Student: The target is the viral A-type inclusion protein from Bacteroidota.

Target sequence: MTKGLRTSLLILMLTLFVSVSHSQESGEEPNKMISVMASHDEVMNDMPKLSKLINKLTTRANASYKKEKYELAIKNLKAANQSMVSWMENFSERFDADEMMKGKQLTEEKKKWLLEEEKKIALLKEEIDLSISQAERILNN

Starting nanobody, numbered sequentially along the chain: QLQLVESGGGLVQAGGSMRLSCAASRNVDSYLVGWHRQAPGKQRELVAKILSGMYKYADSVKGRFTISRDNTKNTVYLQMNSLKVEDTAVYYCAADVLDDGYDYWGQGTQVTVSS

Computed backbone of the complex, before any changes:
Amino acid sequence: MTKGLRTSLLILMLTLFVSVSHSQESGEEPNKMISVMASHDEVMNDMPKLSKLINKLTTRANASYKKEKYELAIKNLKAANQSMVSWMENFSERFDADEMMKGKQLTEEKKKWLLEEEKKIALLKEEIDLSISQAERILNN
Amino acid sequence: QLQLVESGGGLVQAGGSMRLSCAASRNVDSYLVGWHRQAPGKQRELVAKILSGMYKYADSVKGRFTISRDNTKNTVYLQMNSLKVEDTAVYYCAADVLDDGYDYWGQGTQVTVSS
Repeated sequence: MTKGLRTSLLILMLTLFVSVSHSQESGEEPNKMISVMASHDEVMNDMPKLSKLINKLTTRANASYKKEKYELAIKNLKAANQSMVSWMENFSERFDADEMMKGKQLTEEKKKWLLEEEKKIALLKEEIDLSISQAERILNN
Repeated sequence: QLQLVESGGGLVQAGGSMRLSCAASRNVDSYLVGWHRQAPGKQRELVAKILSGMYKYADSVKGRFTISRDNTKNTVYLQMNSLKVEDTAVYYCAADVLDDGYDYWGQGTQVTVSS
């Protein structure tokens, strides 16, 4: 009946802009690697918080008669951490340090890979944010 | 390949309640599923999202709306309580697969809140 398609992203333009985007993708590739690496840095900044939340939840689980909610939150935080590790491993297999850090020009194939990785890091950020939100909610109740 | 079908919209009086359903053509537990809305003349905005039982709400609906999932029916729900005229919009269900880069969208369902 209906199908999802990246045009909804276009309609949500602004949640984005004129987009729009990857049909205009040629010509913005230097800025895209910078953006992906900035997203990586944001994710890395959250990692100490994941560790602290796991520790707090573990303490509460060990002391609680009803520990299942703490254990679920711990599981989800650990899964988010694993997703980050896996993303880094895959990304490092696809791009070398000069491409990531020094602006080395990408082949056309690697420009397509970068679009894929941009989506993956965005979704990883969502997983991390959701796992933190769940953990904080459980700890504050 | 994933198909999403919204239902449950319609006309409701301010202060009322309504539940939207997003029926998926296959299991979406591993997908980031979200409800979005677009009022006339405005940009589409996120309302709520759920991934593996984890959820978050936009500030404008926090405390009034609840997102939930029924895995036996491959359906994600949005329970909307204490509705306001400002909630009037077309509501869309969307799902993202974490590793393939595609966004899947339903056709939308109209919610109209009358004063």

Tutor: All structures and binding effects here are computed, and none has been tested experimentally.

Student: What does D99S do in the binder's CDR3?

Tutor: The predicted effect is neutral, so the starting design stays. Asp99 grazes target Lys120, while serine grazes target Ala122. The pose shifts, and binder Asp96 and Leu98 lose their packing against target Leu123, with no apparent net cost.

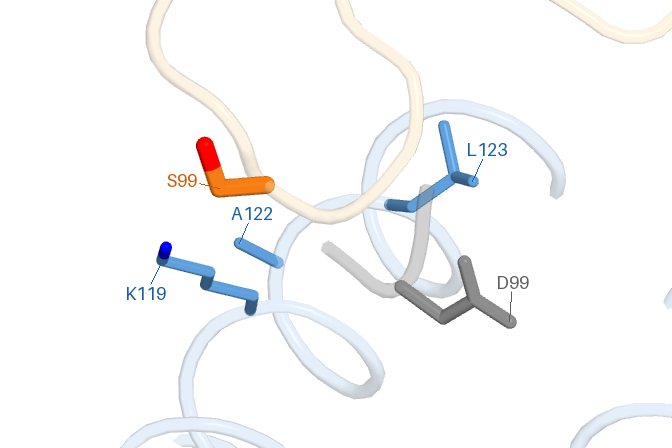
D99S near target Lys119, Ala122 and Leu123, with the old binder overlaid on the new pose, the old side chain gray, the new orange and target residues blue. Dashes in these pictures mark polar contacts in a single prediction; the text goes by what most predictions agree on, which may be fewer bonds.

Student: What about Y55T in CDR2?

Tutor: It is expected to hurt. Tyr55 lies against target Arg137 and hydrogen-bonds to it. The variant has no reliable pose, but threonine is probably too short to replace the ring.

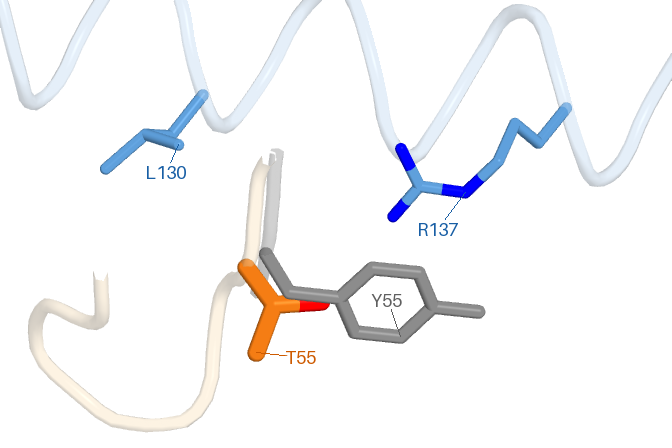
Y55T beside target Leu130 and Arg137.

Student: And L51D, in the same loop?

Tutor: That variant is a far poorer predicted binder and cannot be placed with confidence. Leu51 rests against target Glu127 and Leu130. Aspartate would plausibly sacrifice nonpolar contact while bringing a negative charge close to the glutamate.

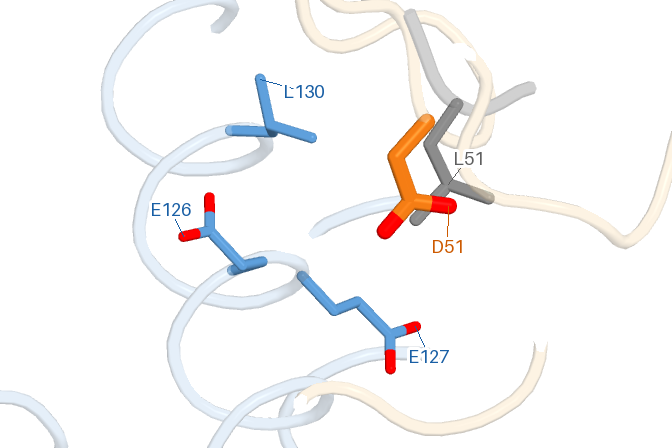
L51D overlaid on the earlier pose, with target Glu126, Glu127 and Leu130.

Student: How does L98R fare in CDR3?

Tutor: The calculation disfavors it. Leu98 packs against target Leu123, and no dependable pose emerges with arginine. D99S loses that packing without penalty, so the trouble may be arginine's charge or length.

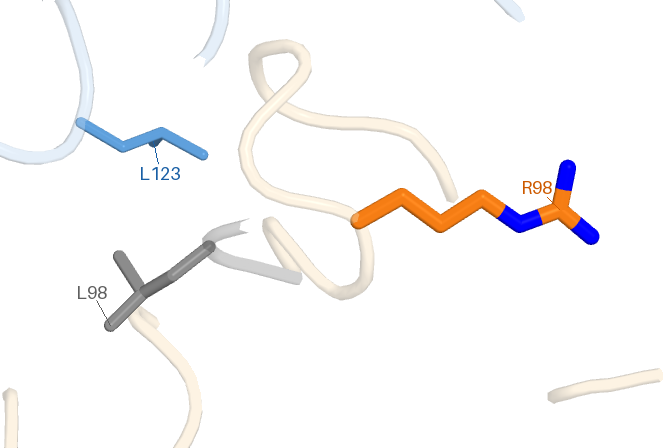
L98R overlaid on the earlier pose, with target Leu123.

Student: Back in CDR2, what happens with Y55E?

Tutor: The predicted effect is negative. Glutamate could in principle pair with target Arg137, but the binding geometry is uncertain. Together with Y55T, this suggests that the arginine is better served by tyrosine's broad aromatic face.

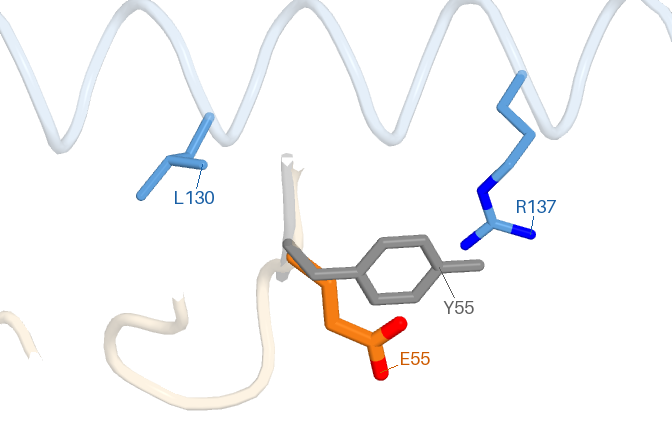
Y55E beside target Leu130 and Arg137.

Student: And next door, K56F?

Tutor: This is also a poorer predicted binder. Lys56 forms a salt bridge with target Asp129, which phenylalanine cannot do. Trading that for a bulky nonpolar ring may be the cost, though there is no trustworthy pose to check.

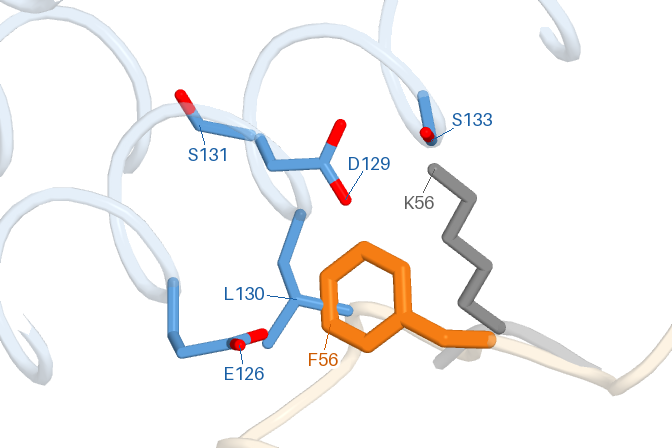
K56F overlaid on the earlier pose, near target Asp129, Leu130 and Ser133.

Student: What does S52R do in CDR2?

Tutor: It is expected to help, and this variant becomes the best design so far. Ser52 only brushes target Asn76, whereas arginine forms a salt bridge with target Glu127. Its reach and positive charge appear to suit this acidic stretch of helix.

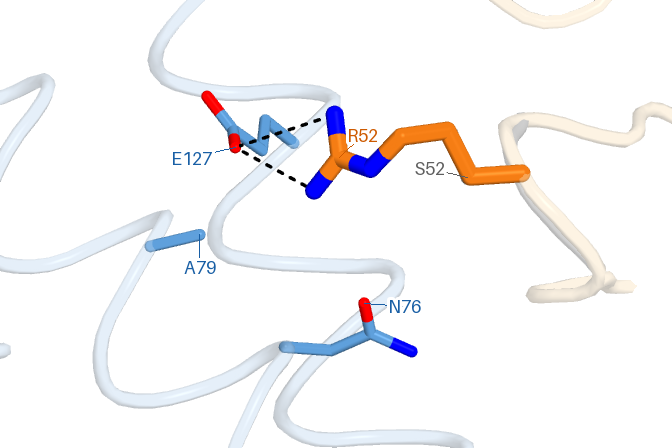
S52R with target Asn76, Ala79 and Glu127.

Student: With Arg52 in place, what about D96Y in CDR3?

Tutor: The calculation strongly favors it, and it is carried forward. Both residues pack against target Leu123, but an aromatic ring is probably a better partner for leucine than a carboxylate is. Other changes may contribute: binder Leu98 moves from target Leu123 to Glu127, and binder Lys56 adds packing against target Asp129.

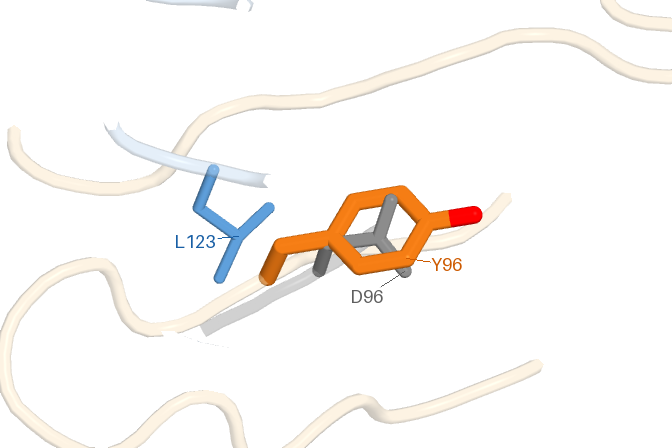
D96Y beside target Leu123.

Student: How does the CDR2 pair G53S/K56H compare with that design?

Tutor: It is a better predicted binder, so both mutations join the best design so far. Gly53 scarcely reaches target Gln134. Serine packs against target Leu72 and hydrogen-bonds to Asn76 and Gln134, with a backbone hydrogen bond to Gln134 as well.

Meanwhile, His56 only grazes target Leu130, giving up lysine's packing and salt bridge with target Asp129. Binder Lys49 also loses a salt bridge to that aspartate. The serine's contacts are a plausible source of the gain, but neither mutation is tested alone.

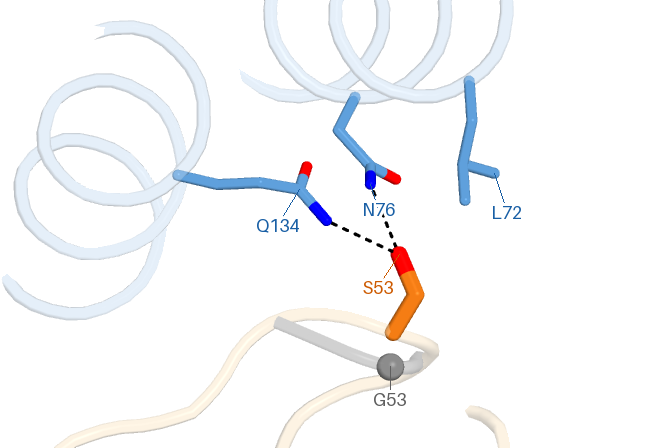
G53S with target Leu72, Asn76 and Gln134.

Student: What is the effect of M54T, also in CDR2?

Tutor: It is expected to hurt badly. Met54 nestles among target Asn76, Leu130, Ser131 and Gln134, spanning two helical segments. The variant lacks a convincing pose, and short, branched threonine presumably cannot fill that space.

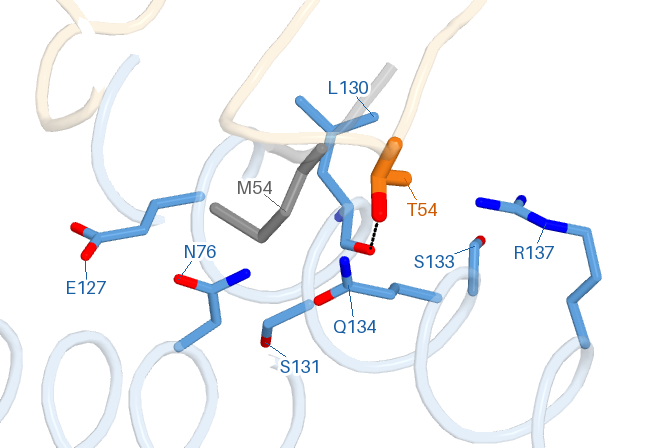
M54T among target residues including Asn76, Leu130, Ser131 and Gln134.

Student: And L51H?

Tutor: The predicted effect is strongly negative. Leu51 still sits against target Glu127 and Leu130, and with histidine the binder's placement becomes uncertain. Since aspartate also fares badly here, the position seems to need leucine's nonpolar shape, beyond simply avoiding negative charge.

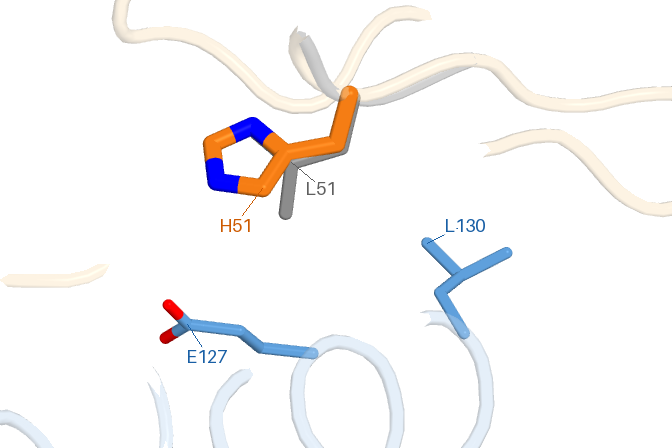
L51H beside target Glu127 and Leu130.

Student: What does H56M do?

Tutor: It gives a poorer predicted binder. Histidine makes only glancing contact with target Leu130, while methionine packs against both Leu130 and Ser133. The contacts do not explain this result, and they show that added packing need not mean improvement.

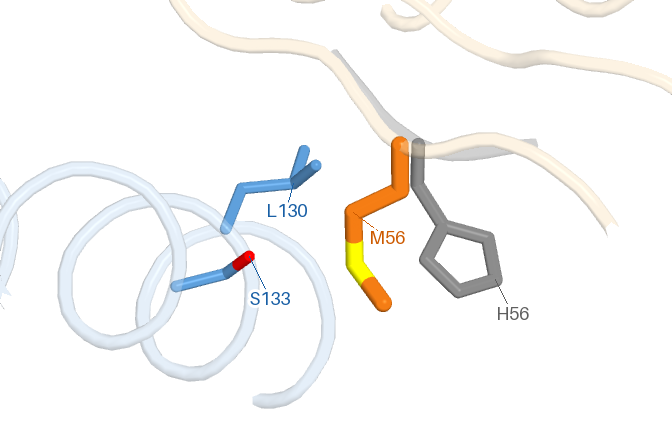
H56M beside target Leu130 and Ser133.

Student: How about R52N?

Tutor: The calculation heavily disfavors it. In the best design so far, Arg52 has a hydrogen bond to target Asn76 as well as its salt bridge with Glu127. Asparagine holds no consistent contact, probably because, like the original serine, it is short and uncharged.

CDR3 rearranges too. Binder Leu98 returns from target Glu127 to Leu123, binder Asp99 gains a backbone hydrogen bond to target Lys120, and binder Asp103 gains a salt bridge with target Lys119. These evidently do not compensate.

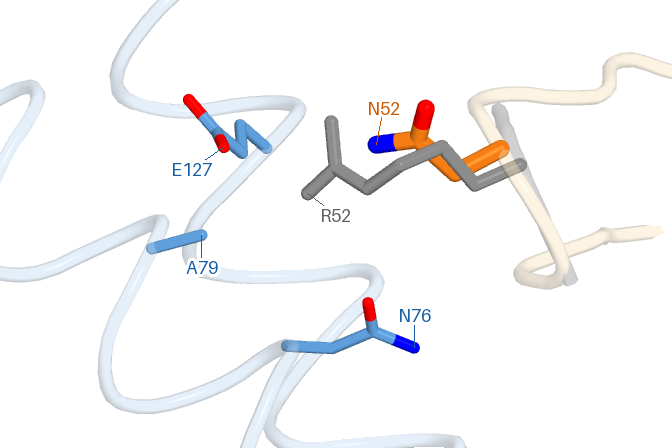
R52N with target Asn76, Ala79 and Glu127.

Student: What happens when both loops change, with M54H/D99W?

Tutor: That variant is a much poorer predicted binder, without a reliable pose. It replaces Met54, which fits against target Asn76, Leu130, Ser131 and Gln134, and Asp99, which just skims target Lys120. Given M54T, losing methionine is the likelier cause, but the bulky tryptophan could also contribute.

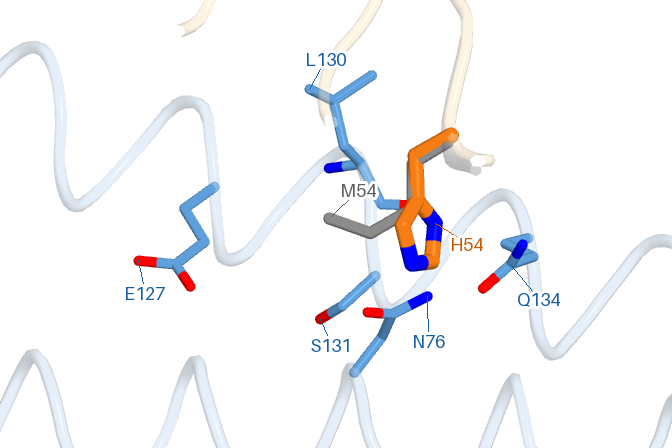
M54H overlaid on the earlier pose, near target Asn76, Leu130, Ser131 and Gln134.

Student: And S53G/G101T?

Tutor: The predicted effect is large and negative. Returning to glycine removes Ser53's packing against target Leu72 and its hydrogen bonds to Asn76 and Gln134, leaving only a faint touch on Gln134. In CDR3, Gly101 lightly contacts target Lys119, Lys120 and Leu123, whereas threonine packs against target Glu116 and makes a backbone hydrogen bond to Lys119. The outcome fits an important role for Ser53, although the two mutations' effects cannot be separated.

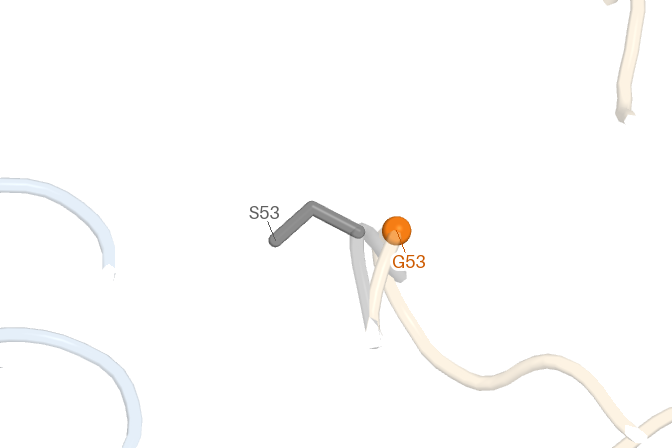
S53G, with the old binder overlaid on the new pose.

Student: Which design ranks highest overall?

Tutor: The one carrying S52R/G53S/K56H/D96Y. It is a far better predicted binder than the start, and its interface is modelled with confidence.

Its sequence is: QLQLVESGGGLVQAGGSMRLSCAASRNVDSYLVGWHRQAPGKQRELVAKILRSMYHYADSVKGRFTISRDNTKNTVYLQMNSLKVEDTAVYYCAAYVLDDGYDYWGQGTQVTVSS

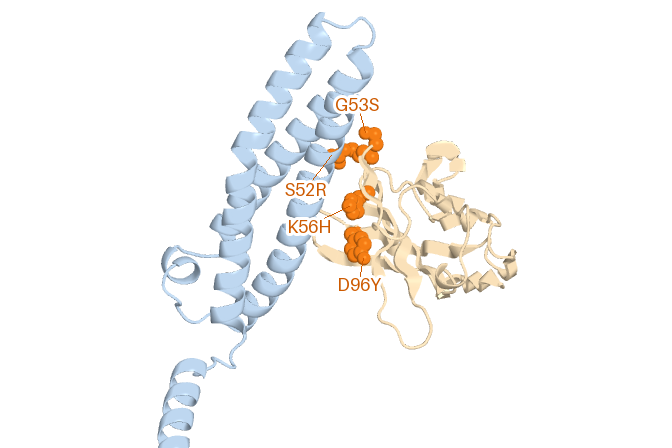
The whole final complex, with the target pale blue, the binder pale orange and the side chains that differ from the start as orange spheres.

Student: So what does this target want from a binder?

Tutor: The predictions favor an interface carried mainly by CDR2, set against the target's helices. For packing, they prefer nonpolar Leu51 against target Glu127 and Leu130, long, flexible Met54 between target Asn76 and the helix bearing Leu130, and aromatic Tyr55 against target Arg137. For polar contacts, they favor long, positive Arg52 reaching target Glu127 and, on the evidence of paired mutations, small Ser53 hydrogen-bonding to target Asn76 and Gln134.

In CDR3, they favor aromatic Tyr96 against target Leu123, and leucine over arginine at position 98. Binder Leu32 and Lys49 also contact target Glu126, though no variant tests them.

The calculations argue against charged or polar replacements for binder Leu51, shortening Arg52 or Met54, removing the ring of Tyr55, and putting phenylalanine or methionine at position 56. In these variants, extra CDR3 contacts are not predicted to make up for losing the polar contacts of Arg52 or Ser53.